Engineer: A tyrosine sits on a strand of this site, with two prolines nearby. The target is a putative acyltransferase from the Terrabacteria group, and the binder is a 63-residue helical minibinder.

Target: MMIRPARVEDIPKMCNLMFQLTQHEISHRDMENRLNFVNESPFDFLYVCEEKSNIVGVLGFRIRENIEEVSKYGEISVIVVDLENRGKGIGRYLMNYAEQLAKEHGCVGTWLVSGFGREEEAHKFYKQLGYEITGYRFVKRN

Starting binder: SEEGKEMVREFYEYVKSQLEFIEKLEDDPVLRERFMAKLRANIKLMFANEPELYEEFLELMAQ

Predicted complex (target, then binder):
């Protein structure tokens, strides 16, 4: 089981995993555009977790510079484990990789936003990994 | 393993493509260093606890 940068051959499975995560479809072309964006950004990262030639997870990561102080955080922008491969510690493995990546880039910590829908399960998972709830995200759509 | 060797070859192609992209950033040394830091981190984490795969990667880089 190994985590590596995403590549164009991963696009069909990544689209499937994004659908599992969001319940919204992303076209192969739109996913390819996202991969190109990541590859042309020094602050954006996209990884897959591969087990025996199967893609079993996806991790998106961003380096976020703060304005209010001289520091940066690692943002976990996407994390998903394939439904058929849950309960194998893949989620913890992805989280550990993101935290190591944050340390490698000199980030002072790692943060994420957990959506509603699976709050009890997700909160327990992140709290067991040492995460705390520290604020609210407000959204206004156009 | 053969699975591991295949993953190393594919990662080598990723590294090559990123180095080619970085080379094209000739007028922006700050941006080039940011991409190099990203690439170094990717290499380090790819081979964390995988010394045999790292040796194979180094052989590919040397060819």
């Amino acid at each position: 089981m190994m985590i590596r940068p995403a590549r164009v051959e991963d696009i069909p499975k990544m689209c499937n995993l994004m659908f599992q995560l969001t319940q919204h479809e992303i076209s192969h072309r739109d996913m390819e555009n996202r991969l190109n964006f990541v590859n042309e950004s020094p602050f954006d990262f996209l990884y897959v977790c591969e087990e025996k030639s199967n893609i079993v997870g996806v991790l998106g990561f961003r380096i976020r510079e703060n304005i209010e102080e001289v520091s940066k955080y690692g943002e976990i922008s996407v994390i998903v484990v394939d439904l058929e491969n849950r309960g194998k510690g893949i989620g913890r493995y992805l989280m550990n990789y993101a935290e190591q990546l944050a340390k490698e880039h000199g980030c002072v910590g790692t943060w994420l936003v957990s959506g509603f829908g699976r709050e009890e399960e997700a909160h327990k998972f992140y709290k067991q990994l040492g995460y705390e709830i520290t604020g609210y995200r407000f959204v206004k759509r156009n | 393993s053969e699975e591991g060797k295949e993953m190393v070859r594919e990662f080598y192609e990723y590294v090559k493509s990123q180095l080619e992209f970085i080379e094209k950033l000739e007028d922006d040394p700050v941006l080039r260093e940011r991409f190099m830091a990203k690439l170094r981190a990717n290499i380090k984490l790819m081979f964390a606890n995988e010394p045999e795969l790292y040796e194979e990667f180094l052989e590919l880089m040397a060819q």

Analyst: That tyrosine is target Y47, and the prolines are target P5 and P42. All structures and outcomes here come from comparing computed models of the interface, not from measurement.

Engineer: Take E3Q, E10T and N42I. Binder E3 hydrogen-bonds to the backbone of target K52 and S53, E10 forms a salt bridge with target R7, and N42 hydrogen-bonds to target Y47. Does affinity improve?

Analyst: No, predicted affinity is far poorer, and the binder has no reliable placement. Losing several polar contacts at once may be responsible, but no single replacement can be blamed.

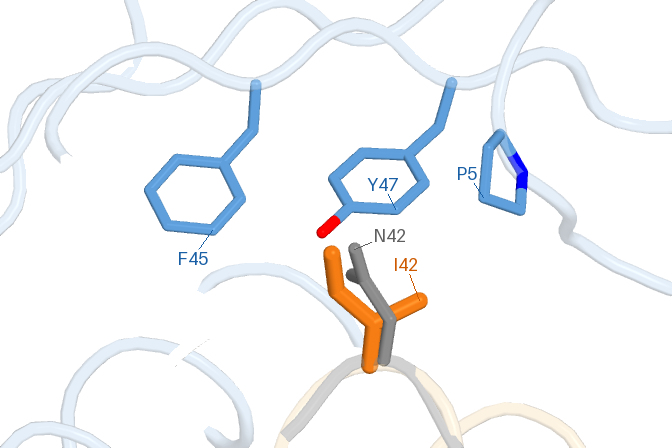
N42I laid onto the earlier pose near target P5, F45 and Y47, with the old side chain gray, the new one orange and target residues blue. Throughout, dashed lines are the polar contacts of just the one model drawn; the discussion ignores those that don't recur across predictions.

Engineer: Binder M46 rests against target M2, while E23 and E56 make no lasting contact. True or false: with E23R, M46Q and E56I, it no longer binds as well.

Analyst: False; it is predicted to bind about as well, so the starting design stays. Q46 only grazes target M2 through P5, and binder E3 loses its backbone hydrogen bonds, which suggests those contacts are dispensable.

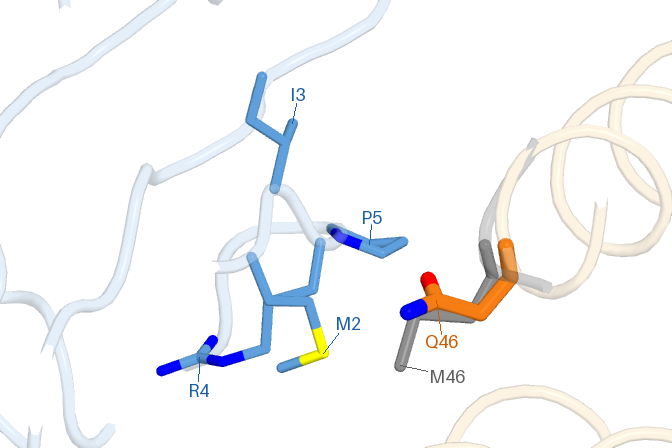
M46Q beside target M2, I3, R4 and P5.

Engineer: Suppose E3Y, K38W and N42I come together. Besides the E3 and N42 bonds, this involves binder K38, which hydrogen-bonds to the backbone of target V38, S41 and D44. What happens to binding?

Analyst: Predicted binding falls sharply, and no dependable pose emerges. Tryptophan cannot reproduce the way a lysine tip bonds to several carbonyls, a plausible cause, though the other replacements may contribute.

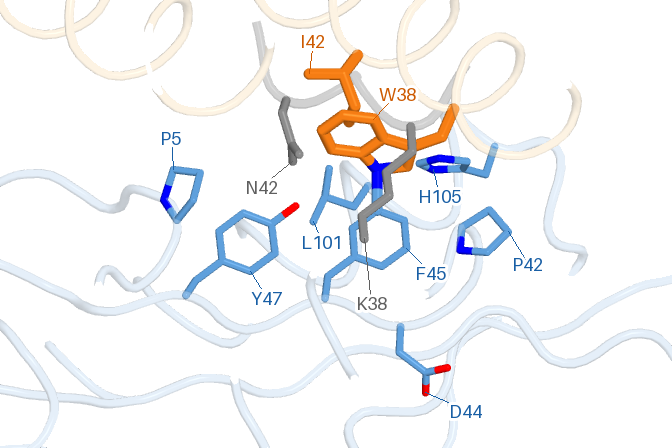
K38W and N42I among target P42, D44, F45 and Y47.

Engineer: Binder M7 touches target M2, A41 meets target E104 and H105, and L45 nestles among target Y97, Q100, L101 and E104. Is the M7F, A41R, L45A variant stronger?

Analyst: No, it is predicted to be much weaker, and its position is uncertain. Alanine probably leaves a hollow against the target helix, while arginine may crowd it. Neither effect is separated from M7F.

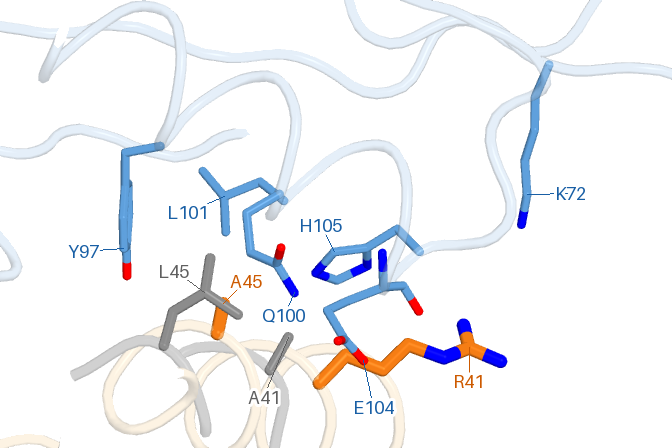
L45A and A41R facing target Y97, Q100, L101, E104 and H105.

Engineer: Do F11L and A41H make the association less stable? Binder F11 lies against target P5, and A41 against target E104 and H105.

Analyst: Yes, the modelled association is far less stable, with no trustworthy pose. Leucine may cover the proline poorly, or histidine may be too large for the space alanine occupies.

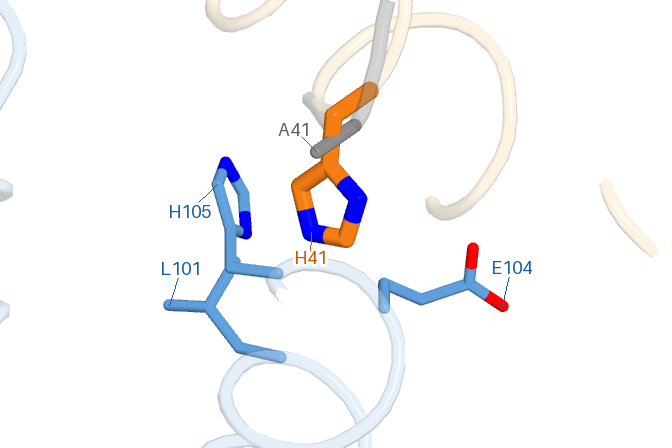
A41H near target L101, E104 and H105.

Engineer: Binder N42 both touches and hydrogen-bonds to target Y47. Does N42Q alone give better affinity?

Analyst: No, predicted affinity is about equal, and N42 stays. Glutamine gives up the hydrogen bond and leans on target F45. That packing may compensate in this setting.

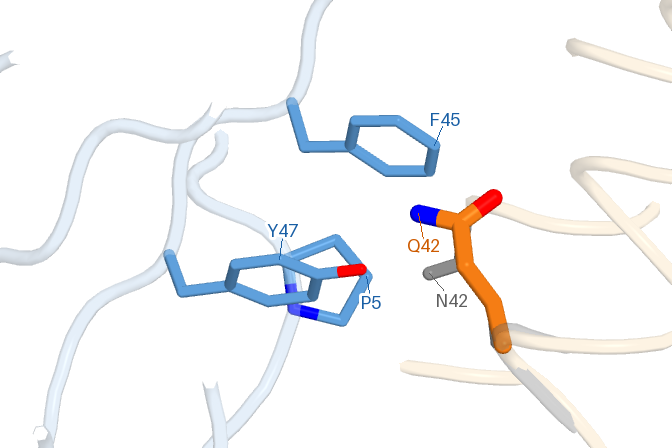
N42Q beside target P5, F45 and Y47.

Engineer: Binder Q18 just brushes target N39. True or false: Q18R leaves it binding less well.

Analyst: False; it is predicted to bind better, and this variant becomes the best design so far. R18 lies along target N39 and hydrogen-bonds to its backbone. Arginine's greater reach probably brings a donor comfortably up to the carbonyl.

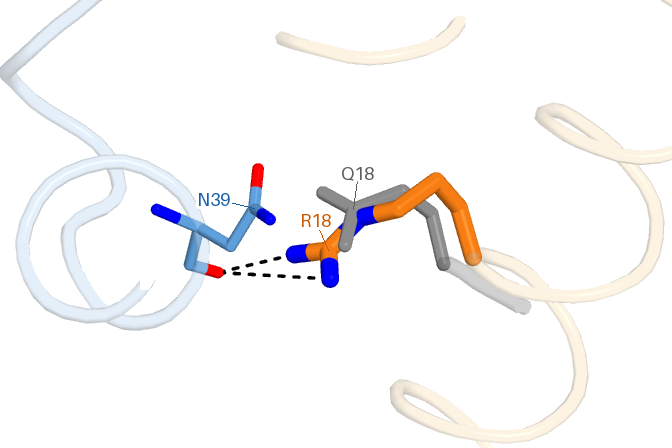
Q18R next to target N39.

Engineer: What happens if E10R and E59K are added? Binder E10 has its salt bridge to target R7, and E59 has no regular partner on the target.

Analyst: Computed binding stays put, and neither is kept. R10 touches target R7 despite their matching charges. Since reversing the charge is tolerated, the salt bridge seems to contribute little.

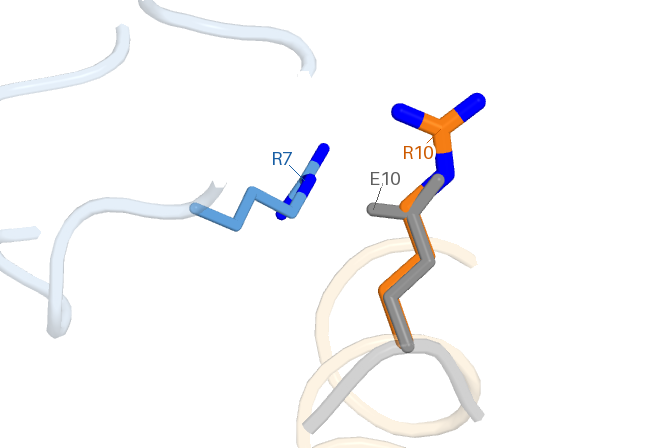
E10R next to target R7.

Engineer: With R18 in place, binder N42 still hydrogen-bonds to target Y47. Is the N42Q variant stronger than the best design so far?

Analyst: No, it is predicted to be weaker. Q42 touches target Y47 without bonding to it, and the earlier packing with target F45 is absent. The lost bond may now go uncompensated, so a replacement tolerated in one design can be costly in another.

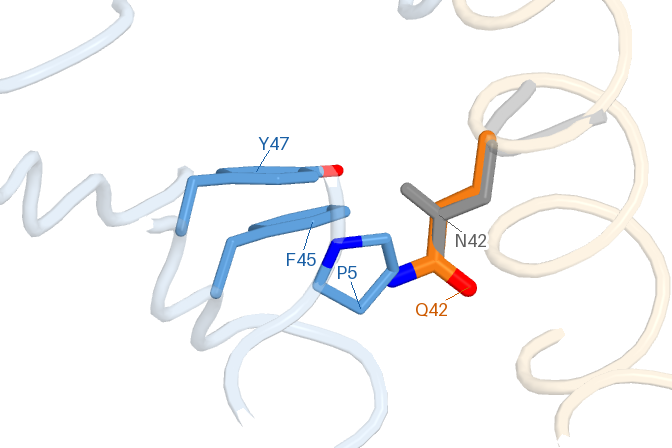
N42Q with target P5, F45 and Y47.

Engineer: Binder F35 covers target E40, S41 and P42, and L45 sits against target Y97, Q100 and L101. Do F35M and L45M destabilize the association?

Analyst: No, it becomes more stable in the prediction, and both carry forward. The methionines touch the same residues as their predecessors, so the contacts do not explain the gain. Flexible side chains may fit more closely, at either position or both.

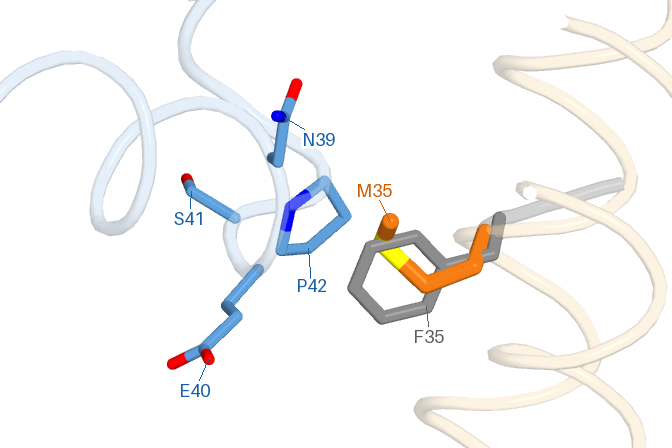
F35M beside target N39, E40, S41 and P42.

Engineer: Do E10D, Y14W and M46Q improve affinity? At this point binder E10 pairs with target R7, Y14 rests on target P5, and M46 touches target R4.

Analyst: Yes, predicted affinity is better, and all three are kept. W14 stays on target P5, while D10 scarcely reaches target R7 and Q46 skims target M2 through P5. A broader aromatic face over the proline is a plausible reason, but this variant does not isolate it.

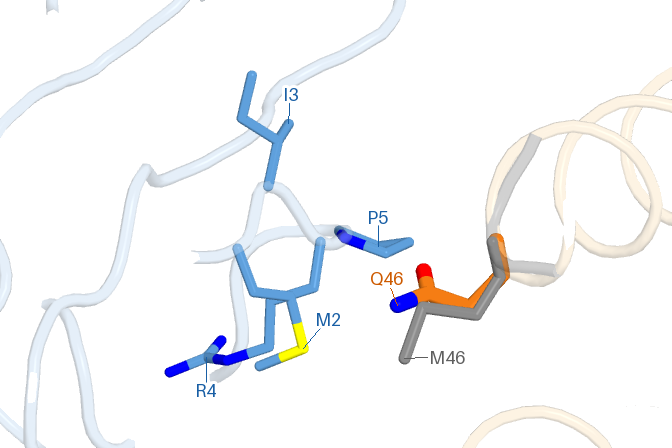
M46Q alongside target M2, I3, R4 and P5.

Engineer: True or false: with N42Y replacing the binder asparagine that bonds to target Y47, binding falls below the best design so far.

Analyst: True, it is predicted to bind far less well. Y42 presses against target P5, F45 and Y47, but the hydrogen bond is gone. The spot apparently suits a compact polar group better than a large ring, even one that touches more residues.

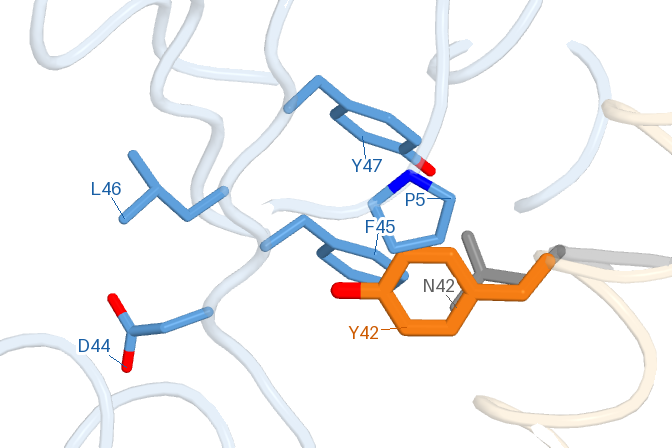
N42Y among target P5, D44, F45 and Y47.

Engineer: Consider F11Y, L31P and K38E. Binder F11 contacts target P5, L31 contacts target P42, and K38 bonds to the backbone of target V38, S41 and D44. What happens to binding?

Analyst: Predicted binding drops steeply, and the binder shifts. Y11 moves to target M2, P31 has no steady contact, and E38 touches target P5 and bonds to target Y47. Binder R18 also lets go of target N39. Glutamate cannot donate to carbonyls as lysine does, and proline may distort the helix, but their shares are unknown.

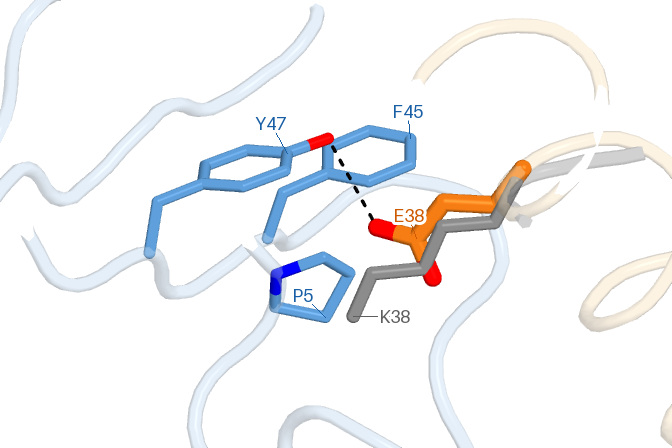
K38E near target P5, F45 and Y47, with the old binder laid onto the new pose.

Engineer: Binder W14 lies on target P5. Is the W14M variant a stronger binder?

Analyst: No, it is expected to be weaker, so W14 stays. M14 hardly meets the proline. This single replacement supports the idea that a flat aromatic surface covers that ring better than a slender, flexible chain.

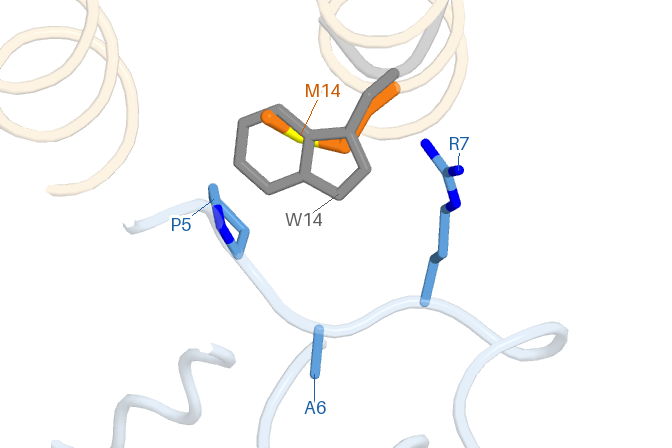
W14M beside target P5, A6 and R7.

Engineer: Binder R18 touches target N39 and bonds to its backbone. Does R18M make the association less stable?

Analyst: Yes, the computed association is much less stable. M18 still touches target N39 but cannot donate the hydrogen bond, and new contacts from binder E3 and D10 do not rescue it. Length alone seems insufficient without arginine's charged, bond-donating tip.

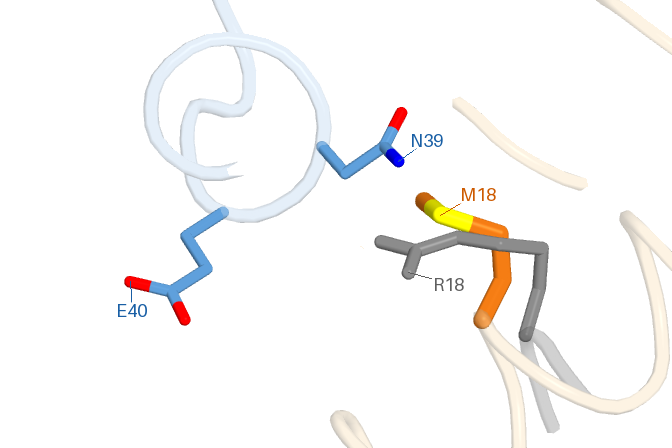
R18M near target N39 and E40.

Engineer: R18Q and M45L restore two starting residues. Binder R18 has its hold on target N39, and M45 meets target Y97, Q100 and L101. Does the pair give better affinity?

Analyst: No, predicted affinity is poorer, and neither is kept. Q18 bonds to the backbone of target N39 here but loses the packing, while L45 keeps the same neighbours. Arginine may help by bonding and packing together, though losing methionine could also matter.

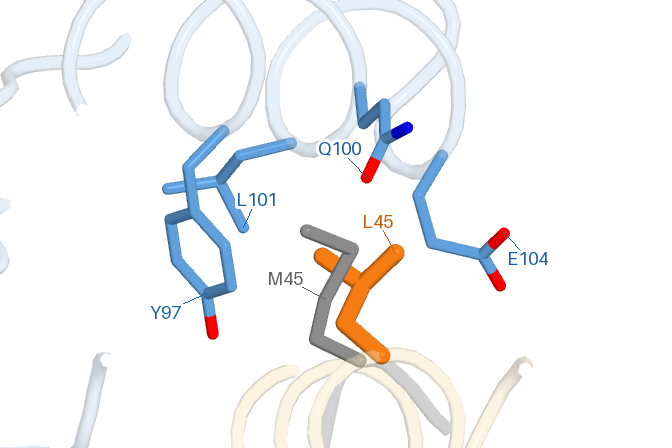
M45L facing target Y97, Q100, L101 and E104.

Engineer: Which design is best overall?

Analyst: The one carrying E10D, Y14W, Q18R, F35M, L45M and M46Q. It is predicted to bind far better than the start, with a confidently modelled interface.

Final binder: SEEGKEMVRDFYEWVKSRLEFIEKLEDDPVLRERMMAKLRANIKMQFANEPELYEEFLELMAQ

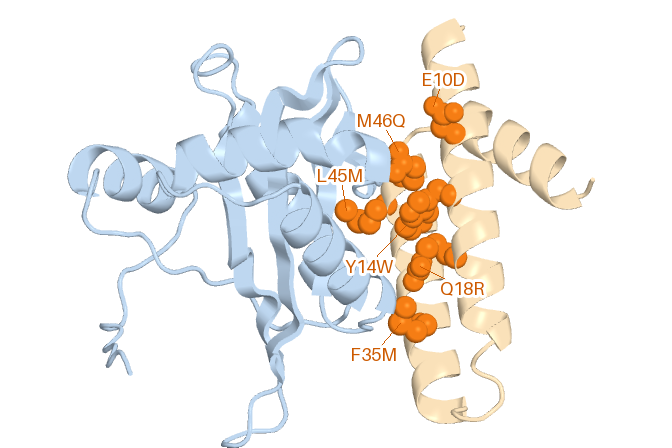
The whole final complex, with the target pale blue, the binder pale orange and side chains that differ from the start as orange spheres.

Engineer: What does this target want from a binder?

Analyst: The predictions favor long hydrogen-bond donors that reach its backbone: binder R18 at target N39, and binder K38 at target V38, S41 and D44. They also favor the short amide of binder N42 at target Y47, and aromatic rings at binder 11 and 14 over target P5. Single replacements support the choices at 14, 18 and 42, while F11 and K38 change only in combinations.

For packing, they favor methionines at binder 35 and 45, judged as a pair, against target E40 through P42 and the helix bearing target Y97 and L101. Binder A41 is probably best kept small. Binder M7, F21, L31 and R34 add further packing, and binder K44 forms a salt bridge with target E104, though none is varied alone. Binder positions 10 and 46 look tolerant.

The predictions argue against a large ring at binder 42 and methionine at 14 or 18. Less certainly, they also disfavor losing the lysine at 38, adding bulk at 41, shrinking 45 to alanine, or putting proline into the helix at 31.